Designing a nanobody against a DUF2384 protein

The target is a DUF2384 domain-containing protein from Xanthomonadales. The site in question combines helical surfaces with a neighboring, largely nonpolar loop.

Target sequence: MNAILNHDYATQFLEDLREPGAAYFSPSAFSSILHISAQRLAELAKVHRTTTTRSPDAEKLQDFLRGAATILAIAVELSGGDRQRAVFWFRNVPLLELDGRTAEQLVADGAAEGVRDYLINLSAGATG

Starting binder, a 116-residue nanobody: EVQLVESGGGLVQAGGSLRLSCAASGSISGALIAGWYRQAPGKQRVVVASIGNSGKTAYSNSVKGRFTISRDNAKNTVYLQMNSLKPEDTAVYYCWLLDPSLQPYWGQGTQVTVSS

Predicted structure:
């Protein structure tokens, strides 16, 4: 049941974050799921606070949202579909193997690939 | 379901030492991170020390060099060795861990009181 390779949770999670009728992620859906303000989302994405409403498809904003969505989707699969646990982990749990930064901080700094690799290694059961 | 029980708290003079133990009811070998938080009277809980699944550790600046976190997977126990204790270390100390499904678990806490 808890296999990381079950993509049903990740697929539904990603669809819920997409802007309806668009090929890009919804900033307001991210603010809602992360329980943060539009201003905080803009800070994490390193864009002006009005970008989330006036230019939701801006490439710099979407770079952050795409990285966050990728990491959160894996965390949702690890949690067995529990989005609240995935979000708690993403925002609050220091990744000591990645210099003690949270996944949120690492994604905001452009290091989403390192977080993804960390999570893949955990799901592979290498330390078991 | 994992249950965490802290022990080893008590009253100690400044400059003294205590060793806290956090016994888990199940295996901790799969825990992604475990650690200790403390809550002083009238204040929010703050991170004290953490230990990851690789054995890497991190400490708050206020305890670096004085406290050492460790884990013994064979005994399912996490330890906090507290040396050179100060009155400002007075707090309830809580153990916590995160399992591989990202589920957090918290202990009930143990009181540490450091007299001057």
């Amino acid at each position: 049941m808890n296999a990381i390779l079950n993509h049903d949770y990740a697929t539904q999670f990603l669809e819920d974050l997409r802007e309806p009728g668009a090929a890009y992620f919804s900033p307001s859906a991210f603010s809602s799921i992360l329980h943060i303000s539009a201003q905080r989302l803009a800070e994490l994405a390193k864009v002006h606070r009005t970008t989330t409403t006036r230019s939701p498809d801006a490439e710099k904003l979407q770079d952050f949202l795409r990285g966050a969505a990728t990491i959160l989707a894996i965390a949702v699969e690890l949690s067995g579909g529990d989005r609240q646990r995935a979000v708690f982990w993403f925002r609050n749990v220091p990744l000591l193997e990645l210099d003690g930064r949270t996944a949120e901080q690492l994604v905001a700094d452009g290091a989403a690939e390192g977080v993804r690799d960390y999570l893949i290694n955990l799901s592979a059961g290498a330390t078991g | 379901e994992v249950q965490l029980v802290e022990s080893g708290g008590g009253l100690v003079q400044a400059g003294g030492s205590l060793r806290l133990s956090c016994a888990a009811s199940g295996s901790i070998s799969g825990a992604l991170i475990a650690g200790w938080y403390r809550q002083a009277p009238g204040k929010q809980r703050v991170v004290v020390a953490s230990i990851g699944n690789s054995g890497k550790t991190a400490y708050s600046n206020s305890v670096k060099g004085r406290f050492t976190i460790s884990r013994d997977n064979a005994k399912n126990t996490v330890y906090l060795q507290m040396n050179s204790l100060k009155p400002e270390d007075t707090a309830v100390y809580y153990c916590w861990l995160l399992d591989p499904s990202l589920q957090p678990y918290w202990g009930q806490g143990t009181q540490v009181t450091v007299s001057s």

Numbering is sequential along each chain and follows no antibody scheme. Every structure and binding outcome here comes from computational prediction, not measurement.

At the start, the binder's CDR1 rests Leu32 on target Leu122, and Ile33 on target Pro94 and Leu96. CDR2 meets target Leu96 and Glu97, while CDR3 reaches target Ala75, Arg85, Trp89 and Val93. All changes are made in the binder, each time to the best design so far.

1. Is I33W/G52S/S54T/L102I positive, negative or null for affinity? Strongly negative, the prediction says, so the starting design stays. Beforehand, binder Ile33 lies against the target loop, Gly52 grazes it, Ser54 hydrogen-bonds to target Glu97, and binder Leu102 sits against target Ala75 and Trp89. The variant cannot be placed reliably. A bulky tryptophan or a differently branched isoleucine could spoil the fit, but none of the four changes can be singled out.

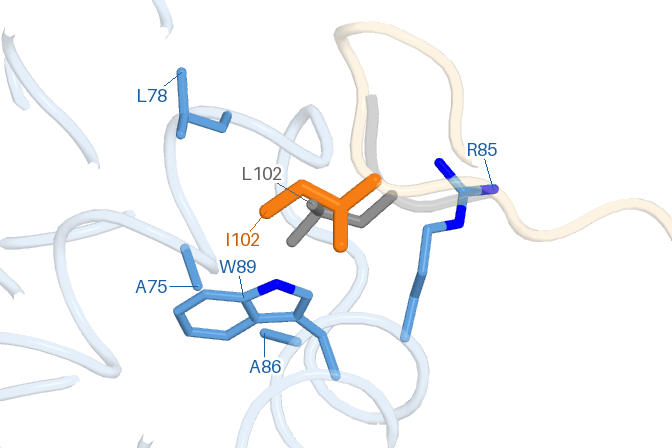
L102I beside target Ala75, Leu78, Arg85 and Trp89, with the old side chain gray, the new one orange and target residues blue. Here and below, any dashes link polar atoms that lie close in one sampled model; only those that persist from model to model count as bonds in the text.

2. Is the G52R variant predicted to be the better binder? Yes, and the change is carried forward. In CDR2, Gly52 only skims target Leu96 and Glu97, whereas arginine forms a salt bridge with Glu97, hydrogen-bonds to Asn121 and leans on Leu122. Linking the target's loop and helix plausibly explains the gain. The binder also shifts: its Lys56 gains a salt bridge to Glu97, and its Leu32 and Val47 reach target Ala126 and Pro94, respectively. Binder Ser54 gives up its hydrogen bonds to Glu97, and Ile33 leaves target Leu96.

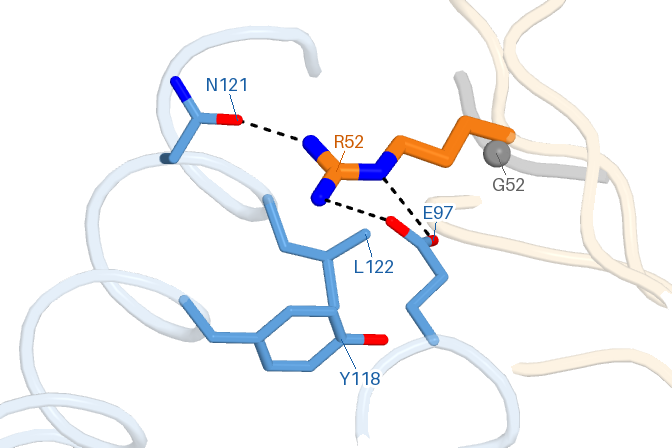
G52R with target Glu97, Tyr118, Asn121 and Leu122, the old binder overlaid on the new pose.

3. Should we worry that L98M might wreck binding? No, it is predicted to leave binding about the same, and leucine stays. In the current pose, CDR3's Leu98 just brushes target Trp89. The longer, flexible methionine settles against both Trp89 and Val93, but that added contact brings no clear benefit.

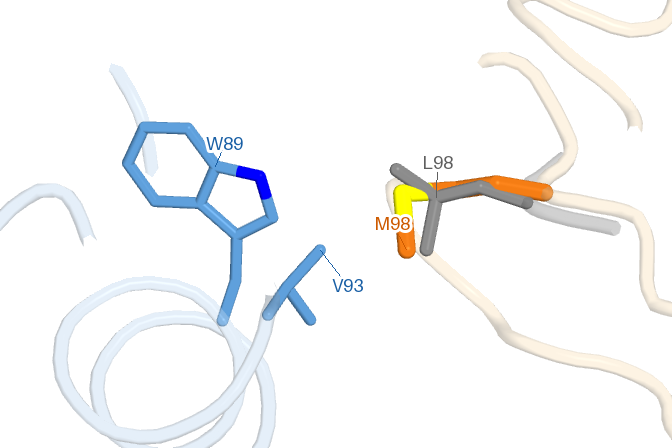
L98M beside target Trp89 and Val93.

4. How should P104Q rank against the best design so far? Above it in predicted binding, so glutamine is kept. Pro104 in CDR3 rests on target Phe88, while glutamine makes only glancing contact with Phe88 and Val93. Elsewhere, the binder's framework Tyr37 comes against target Pro94. The local contacts do not explain the gain, though removing proline's backbone constraint may let the binder settle better.

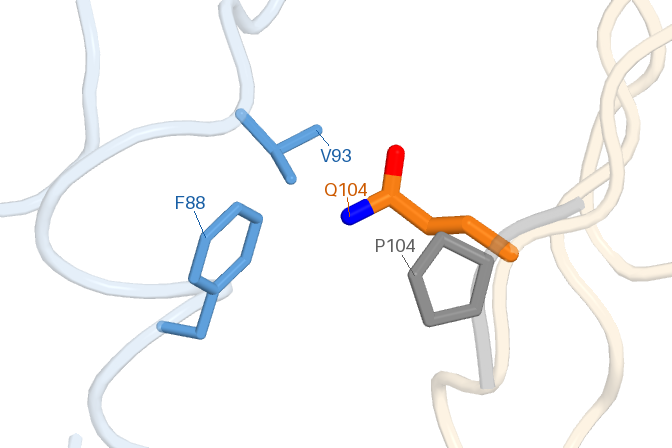
P104Q beside target Phe88 and Val93.

5. Does S54N rate as positive, negative or null for affinity? Null, by the prediction, and serine stays. Binder Ser54 in CDR2 lost its hydrogen bonds to the target in trial 2, and now neither it nor asparagine holds a steady contact. Exchanging small polar residues here probably gives the target little to distinguish.

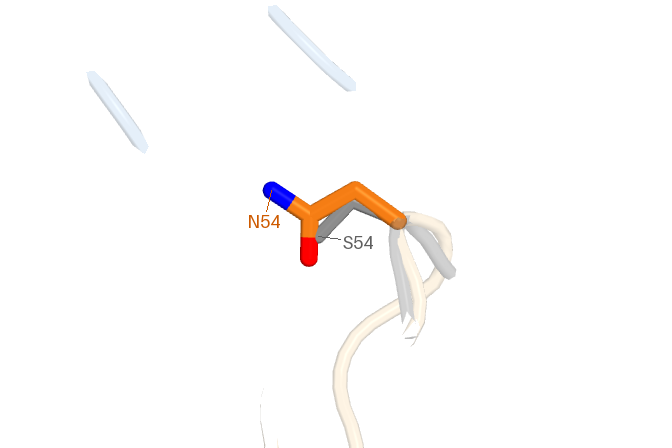
S54N, with no target residue near enough to be drawn.

6. Is L98K predicted to make a better binder? No, a far worse one, and it is dropped. Binder Leu98 now lies against target Trp89, and the lysine variant has no dependable pose. Since methionine is tolerated, the likely problem is the charge, which is costly to strip of water beside a nonpolar surface.

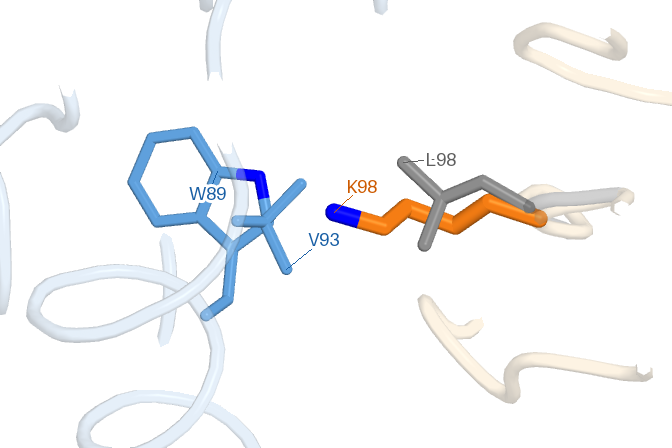
L98K overlaid on the earlier design's pose, beside target Trp89 and Val93.

7. Is there reason to fear that S101D harms binding? Yes, binding is predicted to worsen greatly, so serine stays. Ser101 in CDR3 holds target Arg85 through hydrogen bonds, one involving backbone. Aspartate might seem a natural partner for arginine, yet it loses these bonds and only grazes target Trp89 and Val93. The pose shifts, and binder Lys56 loses its packing against target Glu97. Hydrogen-bond geometry apparently matters more here than opposite charges.

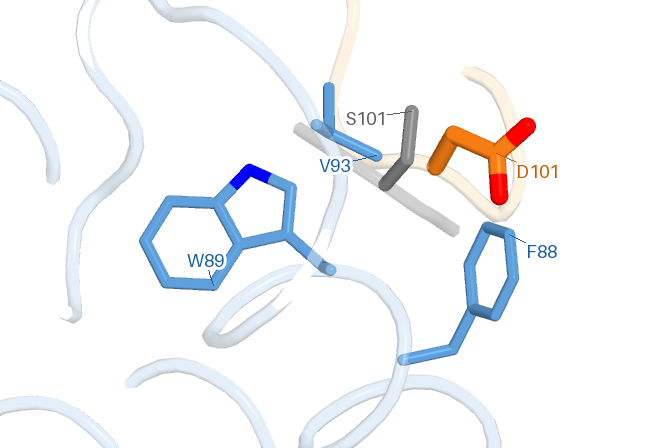
S101D with target Phe88, Trp89 and Val93, the old binder overlaid on the new pose.

8. Where does I33R/R52T/S101N/Q104Y stand against the best design so far? Far below it in predicted binding, and nothing is kept. Binder Ile33 and Gln104 touch the target only lightly, but Arg52 and Ser101 make polar links to it. No trustworthy pose emerges for the variant. Threonine lacks the reach and charge to replace Arg52's salt bridge with target Glu97, a plausible cause that this trial does not isolate.

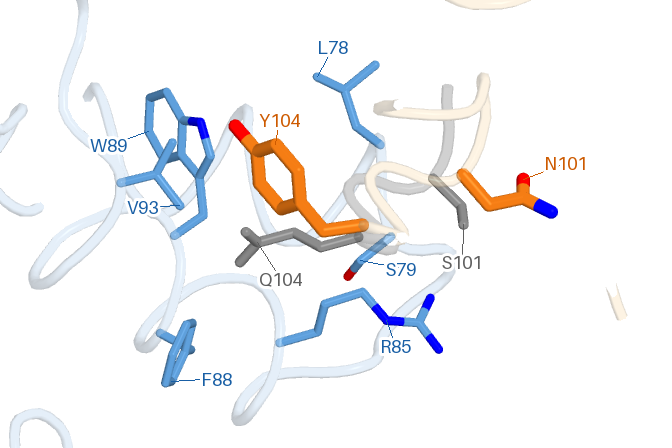
Q104Y and S101N overlaid on the earlier design's pose, near target Arg85, Phe88, Trp89 and Val93.

9. Is N53R/S54N/L98M/S101R positive, negative or null for affinity? Positive, as modelled, and all four changes are carried forward. Binder Asn53 hardly reaches target Gly125, while arginine lies along Gly125 and Ala126. Binder Arg101 keeps the backbone hydrogen bond to target Arg85, despite their like charges, and also rests on target Ser79 and hydrogen-bonds to its backbone. Binder Asn54 makes no steady contact, and Met98 takes over leucine's contact with target Trp89. Those two changes were neutral alone in earlier designs, which points toward the long arginines without proving either responsible.

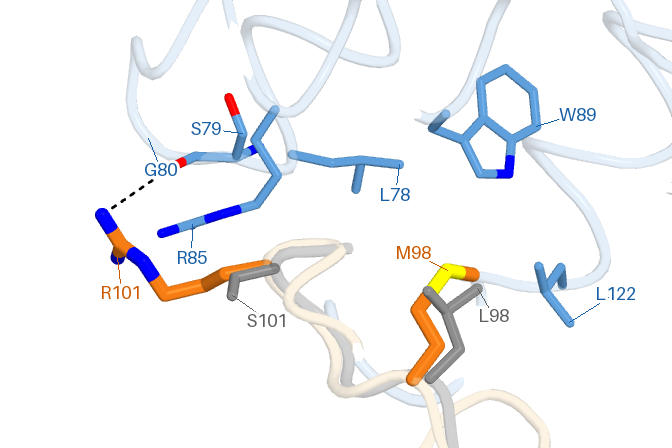
S101R and L98M near target Ser79, Arg85 and Trp89.

10. Is the L102D variant expected to bind better? No, far worse, so leucine stays. Leu102 in CDR3 nestles among target Ala75, Leu78, Arg85 and Trp89, and with aspartate the binder finds no convincing placement. The pocket is mostly nonpolar, so burying a carboxylate probably costs more than the nearby arginine can repay.

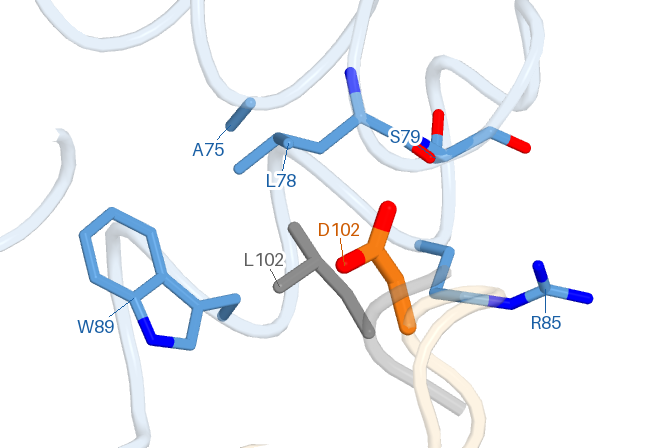
L102D overlaid on the earlier design's pose, among target Ala75, Leu78, Arg85 and Trp89.

11. Need we worry about Y59L? No, predicted binding is about unchanged, and tyrosine stays. At this CDR2 position, both side chains merely brush target Leu96. The aromatic ring and its hydroxyl seem to contribute little at the edge of the interface.

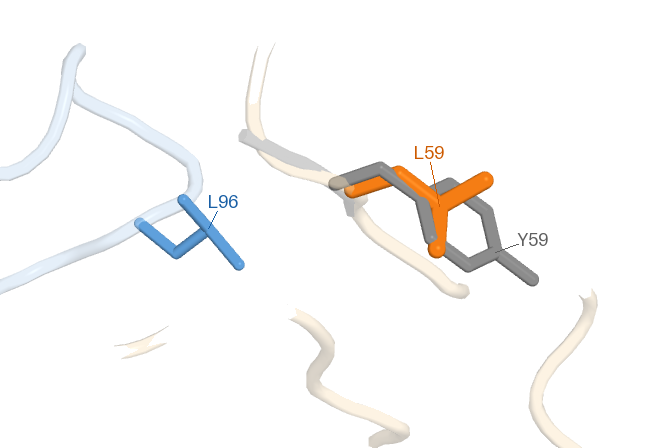
Y59L beside target Leu96.

12. How should L32I/A58R/P100V/Q104M rank against the best design so far? Far below it in computed binding, and the set is discarded. Binder Ile32 adds contact with target Ala126, Val100 remains peripheral, and Met104 meets target Val93. Binder Ala58 fits against target Leu96 and Glu97, and arginine trades that fit for a salt bridge to Glu97. The pose moves: binder Lys56 loses its own bridge to Glu97, and binder Tyr37 and Val47 leave target Pro94, although new contacts form with target Leu96 and Leu122. A disturbed grip on the loop may be the cause, but no single change can be blamed.

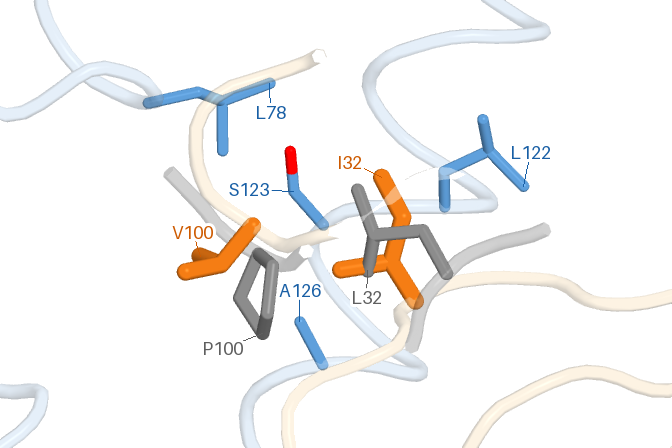
L32I and P100V near target Leu78, Leu122, Ser123 and Ala126.

13. Taken alone, is L32I positive, negative or null for affinity? Null, according to the prediction, so leucine stays. In CDR1, isoleucine keeps the contact with target Leu122 and adds Ala126. Other packing is gained nearby, while binder Trp96 leaves target Val93. This tolerance suggests that the loss in trial 12 involves the other changes.

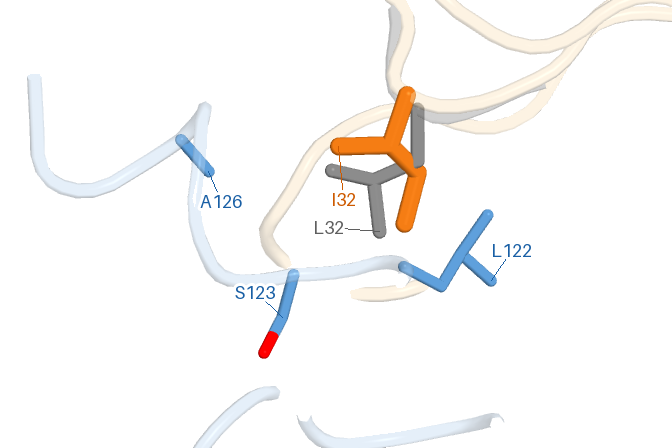
L32I beside target Leu122, Ser123 and Ala126.

14. Is L32W/P100F/R101Q/Q103W predicted to be the better binder? No, it is predicted worse and is not kept. Binder Trp32 spreads beyond target Leu122 to Leu78, Ser123 and Ala126. Binder Phe100 also reaches Ala126, which binder Arg53 now leaves. In CDR3, Gln101 loses arginine's contacts with target Ser79, and Trp103 rests on target Arg85 without glutamine's hydrogen bond. The added aromatic surface may fail to repay the lost polar bonds, though the individual effects cannot be separated.

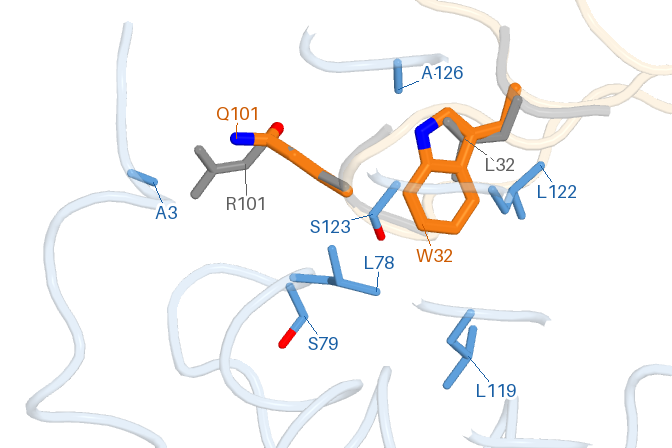
L32W and R101Q near target Leu78, Ser79, Leu122, Ser123 and Ala126.

15. Should we fear that I33L spoils binding? No, modelled binding stays about level, and isoleucine remains. Either isomer at this CDR1 position lightly touches target Glu97, Tyr118 and Leu122. Small adjustments follow, including binder Leu32 reaching target Ser123, but side-chain branching seems unimportant in so loose a contact.

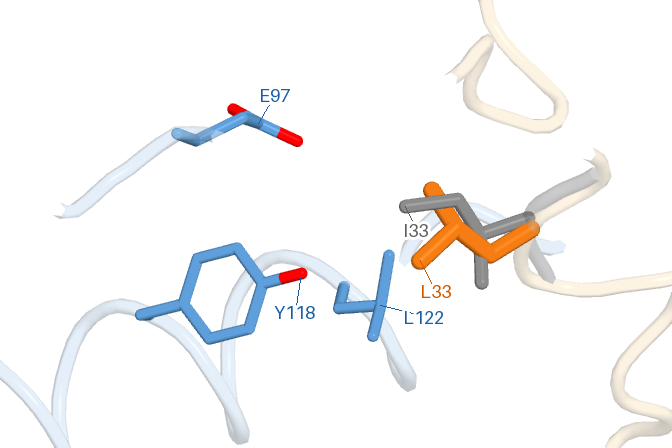
I33L beside target Glu97, Tyr118 and Leu122.

The best design overall comes from trial 9. It carries G52R/N53R/S54N/L98M/S101R/P104Q, has a confidently modelled interface, and is predicted to bind far better than the start.

Final sequence: EVQLVESGGGLVQAGGSLRLSCAASGSISGALIAGWYRQAPGKQRVVVASIRRNGKTAYSNSVKGRFTISRDNAKNTVYLQMNSLKPEDTAVYYCWLMDPRLQQYWGQGTQVTVSS

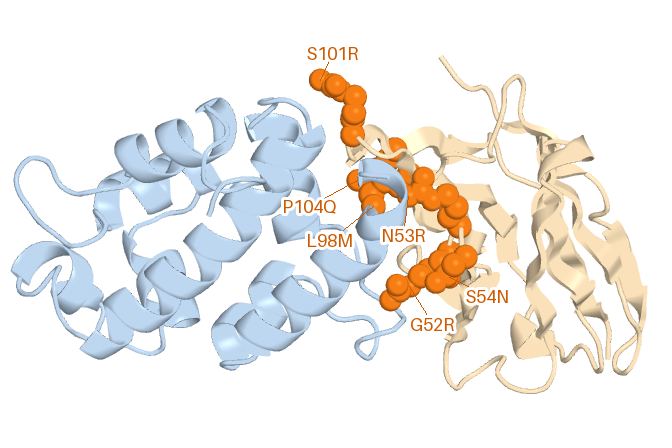
The whole final complex, with the target pale blue, the binder pale orange and side chains that differ from the start as orange spheres.

What does this target want from a binder? In CDR2, the predictions favor a long, positive side chain at 52, where arginine links target Glu97, Asn121 and Leu122. Binder Lys56 also pairs with Glu97, while the binder's Tyr37, Val47 and small Ala58 cover the target loop at Pro94 and Leu96. In CDR1, leucine or isoleucine at 32 serves against target Leu122.

In CDR3, they favor leucine at 102 for the mostly nonpolar pocket, leucine or methionine at 98 beside target Trp89, hydrogen bonds from 101 and 103 to target Arg85, and glutamine over proline at 104. Arginines at binder positions 53 and 101 extend the interface, though they are supported only as part of a group.

The clearest things to avoid are lysine at 98 and aspartate at 101 or 102. Extra contact alone is no assurance of better predicted binding, especially when existing hydrogen bonds or salt bridges are lost along the way.